# A nanobody against a Nocardia recombinase-domain protein

Our target is a resolvase/invertase-type recombinase catalytic domain-containing protein from Nocardia.

Target sequence: MSAEPDKSKWPKAIGYVRSDLAGDRRTEIDAAIRRRAAGAGYRLMGIVADGPVPDLLPALRRADAVAVITHDLEHVGGSPKSVCGFAALLTVDPADMWCWGYQPDW

Starting nanobody, numbered sequentially along its chain: EVQLVESGGGLVKPGGSLRLSCAASGFTFRLYAMAWFRQAPGKEREFVSKIDWALRTEYADSVKGRFTISRDNAKNSLYLQMNSLRAEDTAVYYCARFDYSDGEDSLIWGQGTLVTVSS

Folding the sequences together gives this model.
């Protein structure tokens, strides 16, 4: 293949999906998370399904990852606050992102 | 339609400077990591620099300290400031957007702008 970028230096991310919210769309949502990661410049290390949002912190540490990518805020409880205390958060639709350390006004 | 249009290439003497621009359209620019690549005659296209949505940057070892990537999201534009230019920097420079298709990472390319570093 021609000039593929060397991804060894890219920041890493993990995906997160709640199966109950994904339903029949799970394959579509997984693919959308992969596309979102690539476009934002992350190496996607995997997609974590289910489990409480705080458990993403050890998952990020195991992957040496700095960002969580999910379909929409409902998957993480409706607010970026649940993730932004320990990682950047990116959403697919609506597409948006919050830096690590973001403090919402609410 | 995604379009990436490079400009700013030209002829410059060794030690000189040049600033490349890339005008992006057809997508929400601020969401994407962007990169510069270059291709010298007879060689494979090689990575030069990358900037992501959070403004983190990476550079190929051969250009570190001499080149600076930047972006202006309000103008949908990507830039490459090239200082201390050398003959080996002679190449066509391409703007690229990161993408994903057919189960793997891919790139969307601009048309390129020629930089010639010569006495």
């Amino acid at each position: 293949m021609s000039a593929e970028p060397d991804k060894s230096k890219w920041p890493k991310a993990i995906g997160y999906v709640r199966s109950d919210l994904a339903g029949d769309r799970r394959t579509e949502i997984d693919a959308a998370i992969r596309r979102r990661a690539a476009g934002a410049g992350y190496r996607l290390m995997g997609i974590v399904a289910d489990g409480p949002v705080p458990d993403l912190l050890p998952a990020l540490r195991r992957a040496d990852a700095v960002a969580v990518i999910t379909h929409d805020l409902e998957h993480v409880g409706g607010s970026p606050k649940s993730v932004c205390g320990f990682a950047a958060l990116l959403t697919v639709d609506p597409a948006d992102m919050w830096c690590w350390g973001y403090q919402p006004d609410w | 339609e995604v379009q990436l249009v490079e400009s700013g290439g030209g002829l410059v003497k060794p030690g000189g400077s040049l600033r490349l621009s890339c005008a992006a359209s057809g997508f929400t620019f601020r969401l994407y990591a962007m990169a510069w690549f270059r291709q010298a005659p007879g060689k494979e296209r090689e990575f030069v620099s990358k900037i992501d949505w959070a403004l983190r940057t990476e550079y190929a070892d051969s250009v570190k300290g001499r080149f600076t990537i930047s972006r202006d999201n309000a103008k949908n534009s990507l830039y490459l400031q090239m200082n201390s230019l050398r003959a080996e920097d002679t190449a066509v420079y391409y703007c690229a957007r990161f993408d994903y298709s057919d189960g793997e990472d891919s790139l969307i390319w601009g048309q390129g702008t020629l930089v010639t570093v010569s006495s």

Every structure and every verdict on binding here comes from prediction, and none has been measured.

## The target's helix and N-terminal loop

We begin with D99P, in the nanobody's CDR3, and predicted binding is much weaker. The aspartate only grazes A38 on a target helix, yet with proline the nanobody can no longer be placed reliably. Proline restricts the backbone, so it may distort the loop around it. The starting design remains the current lead.

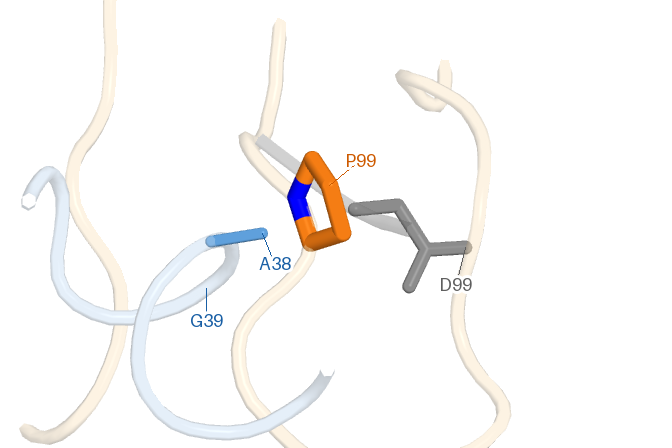
D99P is overlaid on the earlier pose near target A38 and G39, with the old side chain gray, the new one orange and the target's residues blue. In every panel, a dashed line is a polar contact in that particular model; only those that persist from model to model count as bonds in the text.

Next is E58A, in CDR2, which is predicted to be harmless but brings no gain. The glutamate rests against target K9, while alanine has no lasting partner. Opposite charges side by side can look important, but this pair apparently contributes little. We keep E58.

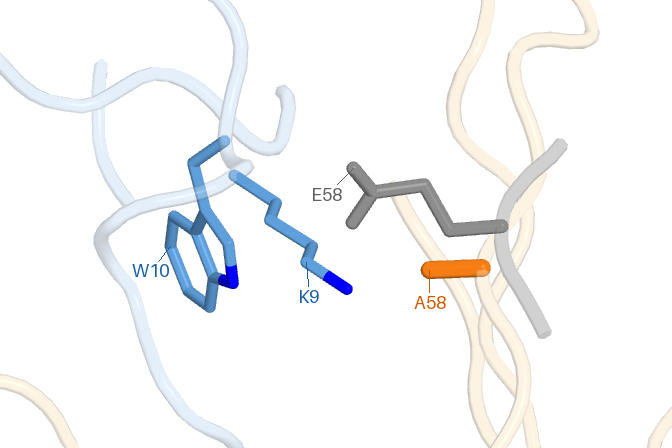
E58A is shown beside target K9 and W10.

R30K/F98Y changes CDR1 and CDR3 together, and it outperforms the current lead in silico. Binder R30 only skims target A95, D96 and M97, whereas lysine settles against M97. At position 98, either ring lies against target P5 and W10. Elsewhere, binder D105 picks up target P5, and framework residue F37 loses target A3. This candidate alone cannot divide the credit, and both mutations go forward.

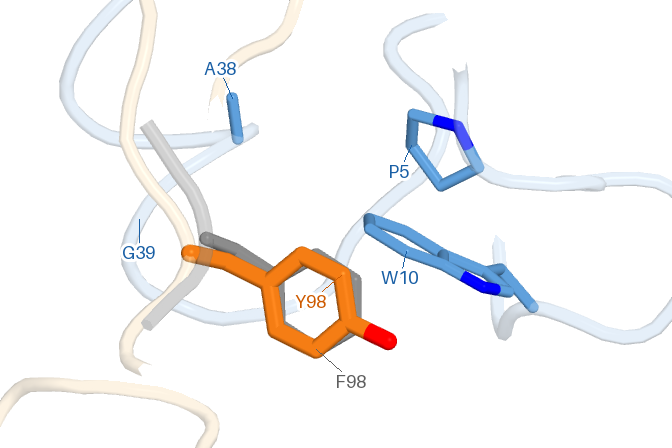
F98Y appears with target P5, W10, A38 and G39.

Now take Y98F, which restores phenylalanine while keeping K30. It underperforms in silico. The ring still meets target P5 and W10, but binder D105 moves away from target P5 and E4. Binder F37 regains target A3, and binder K50 hydrogen-bonds to the backbone of target G41, without making up the difference. This comparison isolates the tyrosine hydroxyl as favorable, perhaps through how it seats the loop, since it has no evident hydrogen-bond partner on the target. Y98 stays.

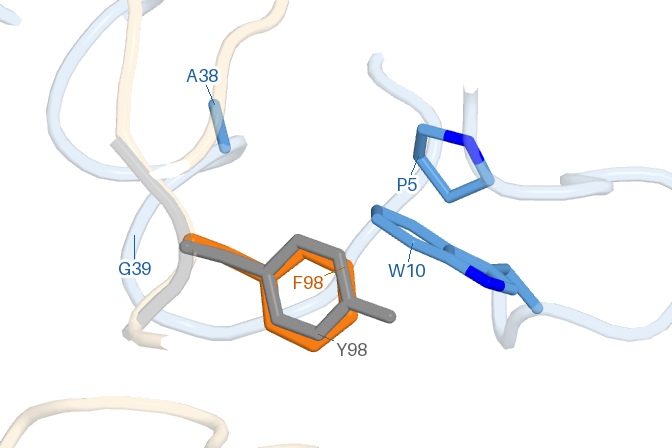
Y98F is drawn among target P5, W10, A38 and G39.

## CDR1 and the neighboring loops

With L31G, in CDR1, predicted binding is far weaker. Leucine lies against M97 on a target strand, a natural pairing of hydrophobic side chains. With glycine, no dependable arrangement of the complex emerges. Losing that packing, loosening the backbone, or both could be responsible, and we retain L31.

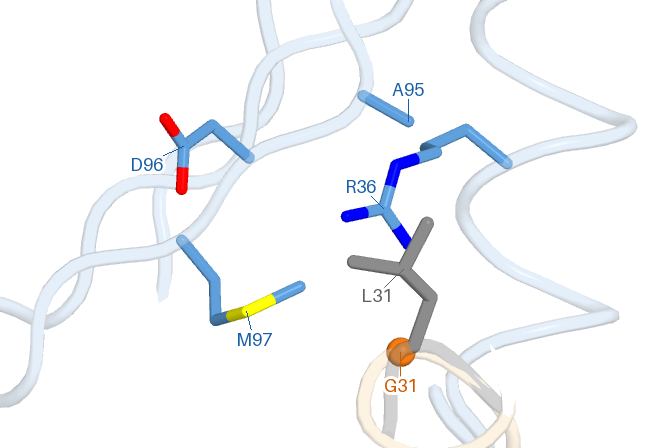
L31G is shown with target R36, A95, D96 and M97.

The candidate L31F/Y32P is predicted to be very harmful. In the current lead, L31 meets target M97 and Y32 covers target G39; after the mutations, the binding position is uncertain. Phenylalanine may be too bulky, or proline may disturb the backbone hydrogen bond between neighboring binder A33 and target G39. We cannot separate these possibilities, and neither mutation is kept.

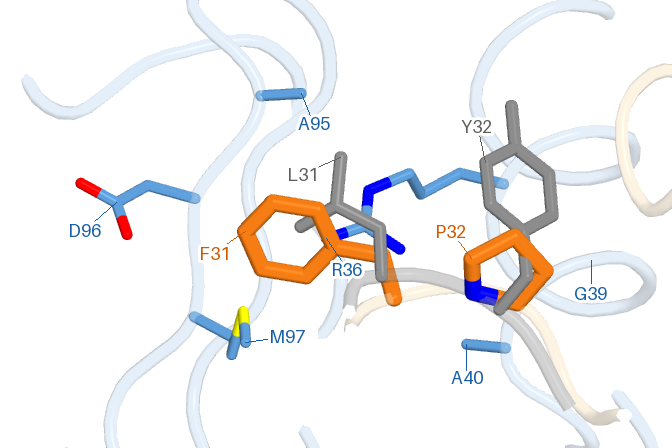
L31F/Y32P is superimposed on the earlier pose, near target G39, A95 and M97.

E58Q/D105H removes an acid from each of CDR2 and CDR3, and it underperforms badly in silico. Binder E58 touches target K9, while D105 lies against target P5 and K7 and forms a salt bridge with K7, despite the like charge of target E4 nearby. The candidate gives no trustworthy complex. Since alanine is tolerated at 58, suspicion falls on the histidine, though that is an inference. The current lead stands.

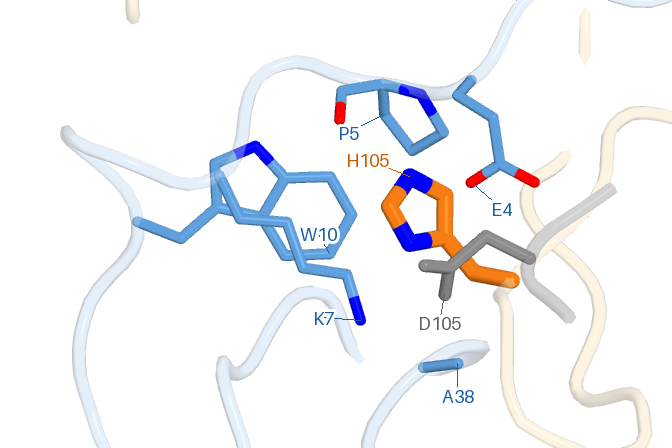
D105H is laid onto the earlier pose beside target E4, P5 and K7.

For Y32F/D52S, predicted binding is much weaker. Binder Y32 sits over target G39, and D52, in CDR2, makes only glancing contact with target P11 and A40. These look like modest changes, yet the model no longer settles on a binding mode. The contacts don't explain so large a loss or identify which mutation causes it. Both are dropped.

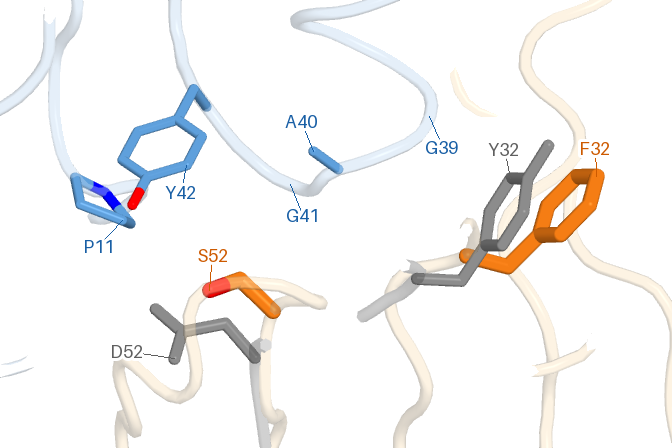
Y32F/D52S appears with target P11, G39 and A40.

## Around target Y42 and the strands

A54E, in CDR2, is predicted to be helpful. Alanine has no consistent contact, whereas glutamate reaches target Y42 and forms a hydrogen bond. Binder F37 also recovers target A3, and binder D105 is no longer close to the like charge of target E4. A carboxylate is a good partner for a tyrosine hydroxyl, so an acid may suit this spot, although the distant shifts could matter too. E54 joins the current lead.

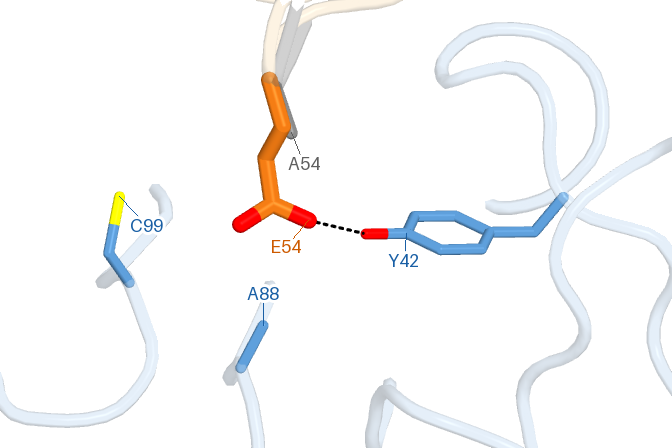
A54E is shown near target Y42, A88 and C99.

Then comes K30R/S101D, and predicted binding is stronger. Arginine, back at position 30, keeps the lysine's contact with target M97 and adds a salt bridge to target D96. Next door, binder L31 gains target A95. Position 101, in CDR3, has no steady partner as either serine or aspartate. The salt bridge is a tempting explanation, but the starting design has R30 without it, and D101 might act through loop shape or overall charge. We carry both forward.

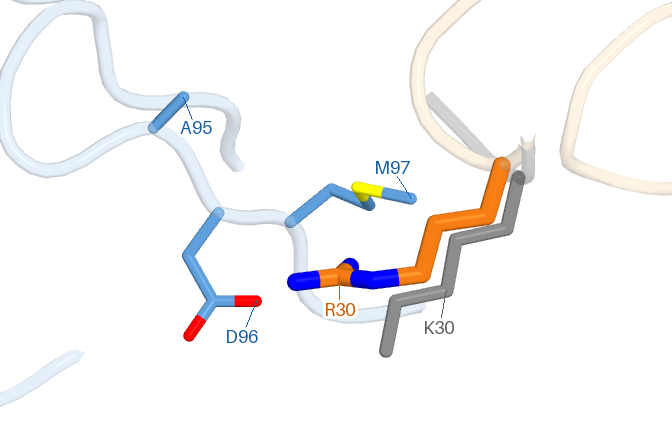
K30R is drawn with target A95, D96 and M97.

E54D/E104R performs about as well as the current lead in silico. The shorter aspartate loses the hydrogen bond and only brushes target Y42, and neither residue at CDR3 position 104 holds on to the target. Meanwhile, binder K50 gains packing and a hydrogen bond to the backbone at target G41, and binder R30 loses its packing against target M97. Either these changes offset one another, or the bond from E54 matters less than it seems. We stay with E54 and E104.

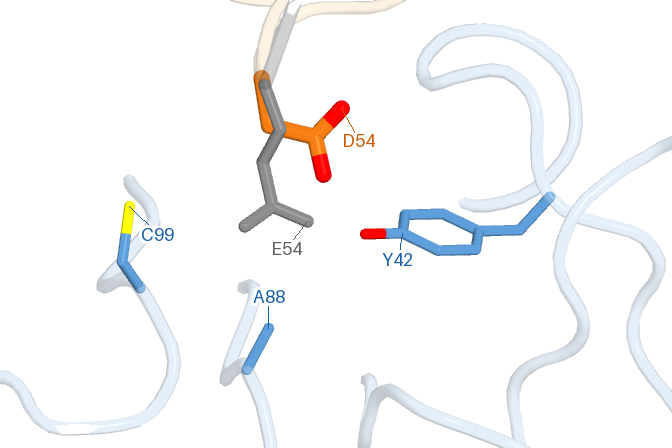
E54D appears beside target Y42, A88 and C99.

Farther along CDR2, R56Y is predicted to be very harmful. Arginine and tyrosine both lean on target P11, so the contacts leave this result unexplained. Arginine's charge or flexibility may supply something a rigid, neutral ring cannot. R56 remains.

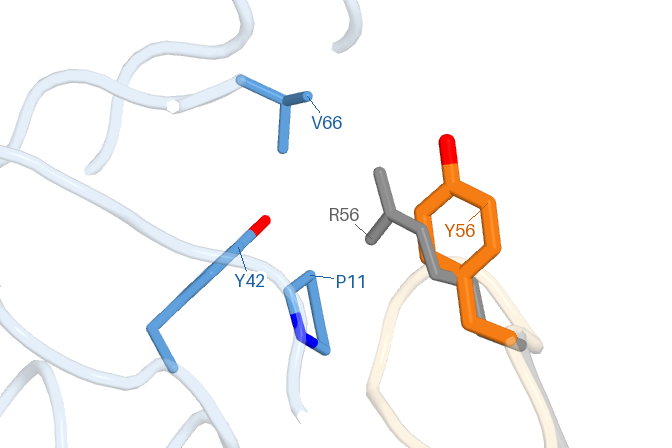
R56Y is shown with target P11, Y42 and V66.

Y32H/R56Y pairs that mutation with one in CDR1, and it underperforms the current lead by a wide margin in silico. Binder Y56 again meets target P11, while the smaller histidine keeps only a trace of the contact with target G39. Binder Y100 gains a backbone hydrogen bond with target R35, without rescuing the candidate. Because R56Y is so costly alone, we cannot judge the histidine. Neither is adopted.

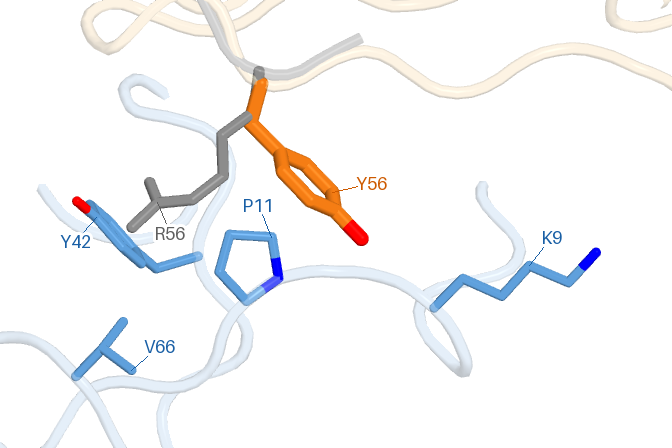
R56Y is seen here with target K9, P11, Y42 and V66.

With W53I, also in CDR2, predicted binding is weaker. Tryptophan spreads across A88, L90, M97 and C99 of the target and hydrogen-bonds to its Y42. Isoleucine still touches target L90 and M97, along with A40 and Y42, but gives up A88, C99 and the hydrogen bond. In CDR1, L31 gains target D96 and R30 loses target M97. This patch seems to reward tryptophan's breadth and polar ring nitrogen as well as its hydrophobicity, and we keep W53.

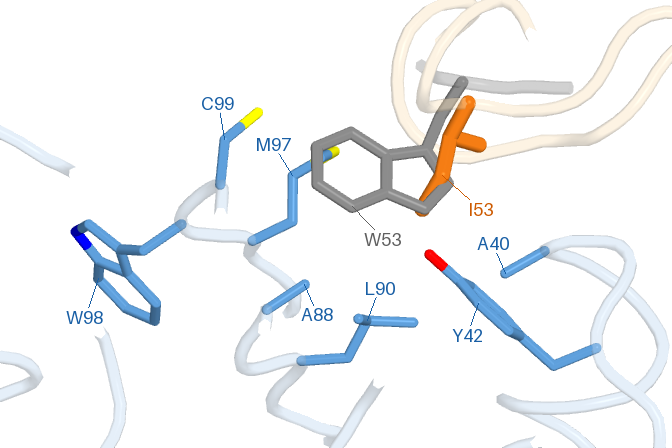
W53I is drawn among target Y42, A88, L90, M97 and C99.

## Around target P5, K7 and W10

Back in CDR3, Y98L strongly underperforms in silico. Tyrosine spans target P5 and W10, while leucine reaches only W10. New contacts from binder F37 to target P5, and from binder K50 to target G41, do not compensate. Flat aromatic rings stack well against proline and tryptophan, which probably explains why a branched side chain is a poor substitute. The current lead is unchanged.

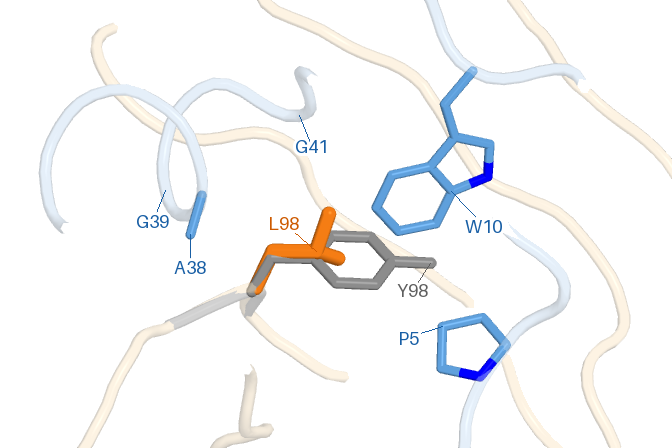
Y98L appears with target P5, W10 and G41.

At the same position, Y98K is predicted to be severely harmful. Where tyrosine nestles against target P5 and W10, lysine leaves us without a reliable complex to inspect. It removes the ring and would put a charge against largely nonpolar surfaces, both plausible costs. We hold on to Y98.

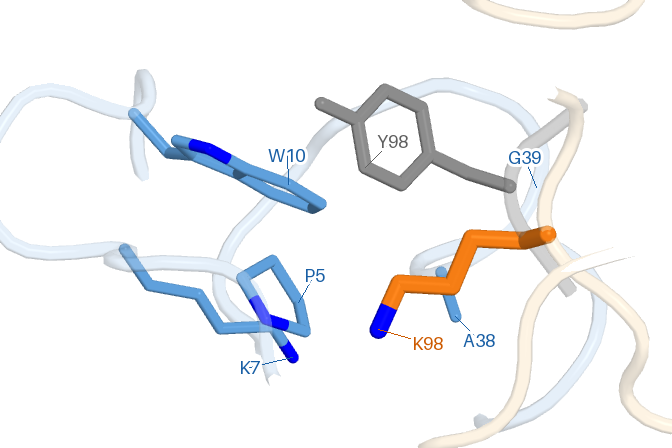
Y98K is overlaid on the earlier pose near target P5, K7 and W10.

For D105Q, predicted binding is weaker. Glutamine preserves the packing against target P5 and K7 and even adds W10, but the salt bridge to K7 disappears. Notice that touching more of the target does not improve the prediction: the negative charge appears to be worth more than the added packing. D105 stays.

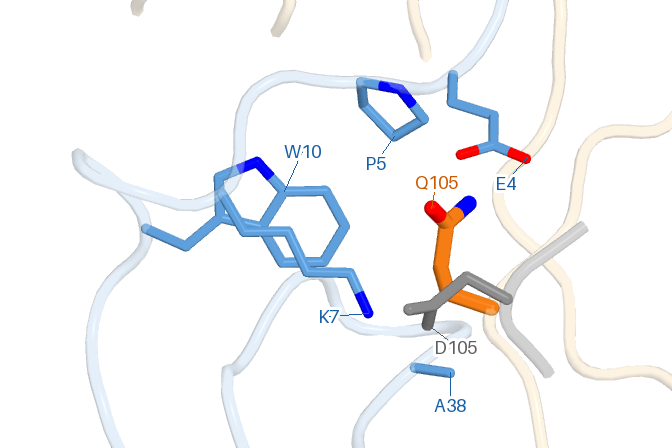
D105Q is shown beside target P5, K7 and W10.

## The CDR2 tryptophan and the other loops

A33N/W53D underperforms heavily in silico. In the current lead, A33 of CDR1 makes a backbone-to-backbone hydrogen bond with target G39, and W53 covers the patch around target L90 and M97. The candidate cannot be positioned with confidence. A small, charged aspartate is probably a poor match for that hydrophobic patch, and asparagine might crowd the close backbone approach, but their effects are not separated. Neither goes forward.

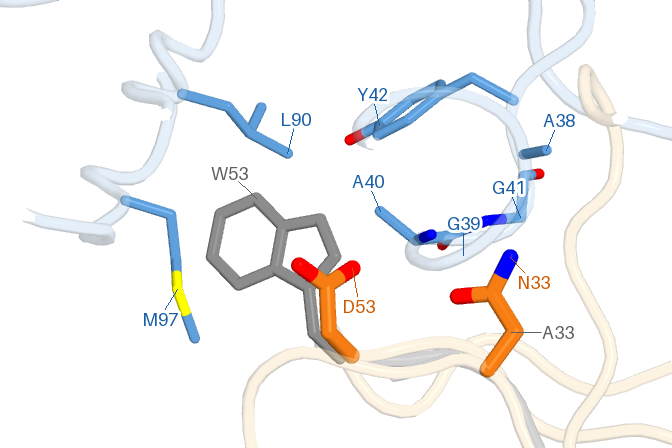
A33N/W53D is superimposed on the earlier pose, with target G39, Y42, L90 and M97.

With W53Y/D105L, predicted binding is far weaker, and the geometry of the complex becomes uncertain. Tyrosine may not match tryptophan's reach across target A88, L90, M97 and C99, and leucine cannot form the aspartate's salt bridge to target K7. Each position has already been sensitive on its own, so either could contribute. We keep the current lead.

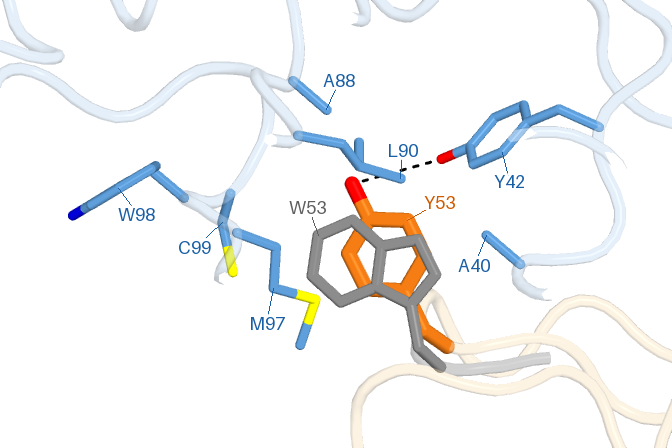
W53Y is drawn with target Y42, A88, L90, M97 and C99.

## The interface as a whole

The best design is the one reached with K30R/S101D. Since position 30 is back to arginine, it differs from the start by A54E/F98Y/S101D. It far outperforms the starting nanobody in silico, and its interface is predicted with confidence.

Final sequence: EVQLVESGGGLVKPGGSLRLSCAASGFTFRLYAMAWFRQAPGKEREFVSKIDWELRTEYADSVKGRFTISRDNAKNSLYLQMNSLRAEDTAVYYCARYDYDDGEDSLIWGQGTLVTVSS

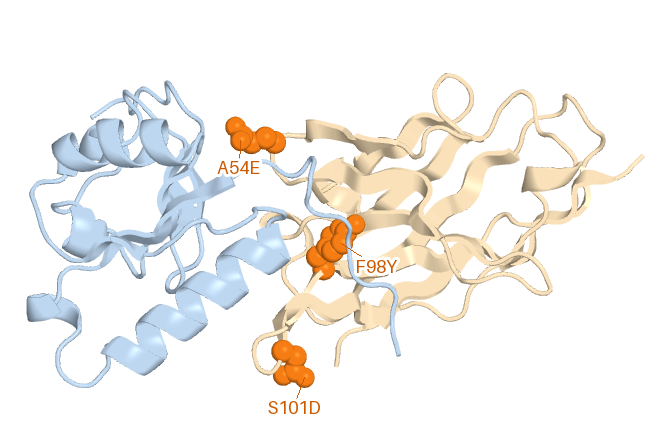
The final complex has the target in pale blue and the binder in pale orange, with the side chains of A54E/F98Y/S101D as orange spheres.

So what does this target want? The predictions favor aromatic anchors on the binder: tryptophan at 53, for the hydrophobic patch beside target Y42, and tyrosine at 98, against target P5 and W10. They also favor aspartate at 105 opposite target K7, leucine at 31 against target M97, and arginine at 56 beside target P11.

Along the target helix, binder Y32 and the backbone of A33 meet G39, and binder Y100 lies against R34, R35 and A38, though none of these binder positions is tested alone. An acid at 54 is favored over alanine near target Y42. Binder R30, which pairs with target D96, is supported only together with D101. Position 58 looks more forgiving, as perhaps does 104.

The predictions argue against shrinking either aromatic anchor, neutralizing 105, or placing glycine at 31, tyrosine at 56 or proline at 99. They favor a binder that preserves its loop shapes, covers the target's nonpolar patches with broad rings, and sets complementary charges beside them.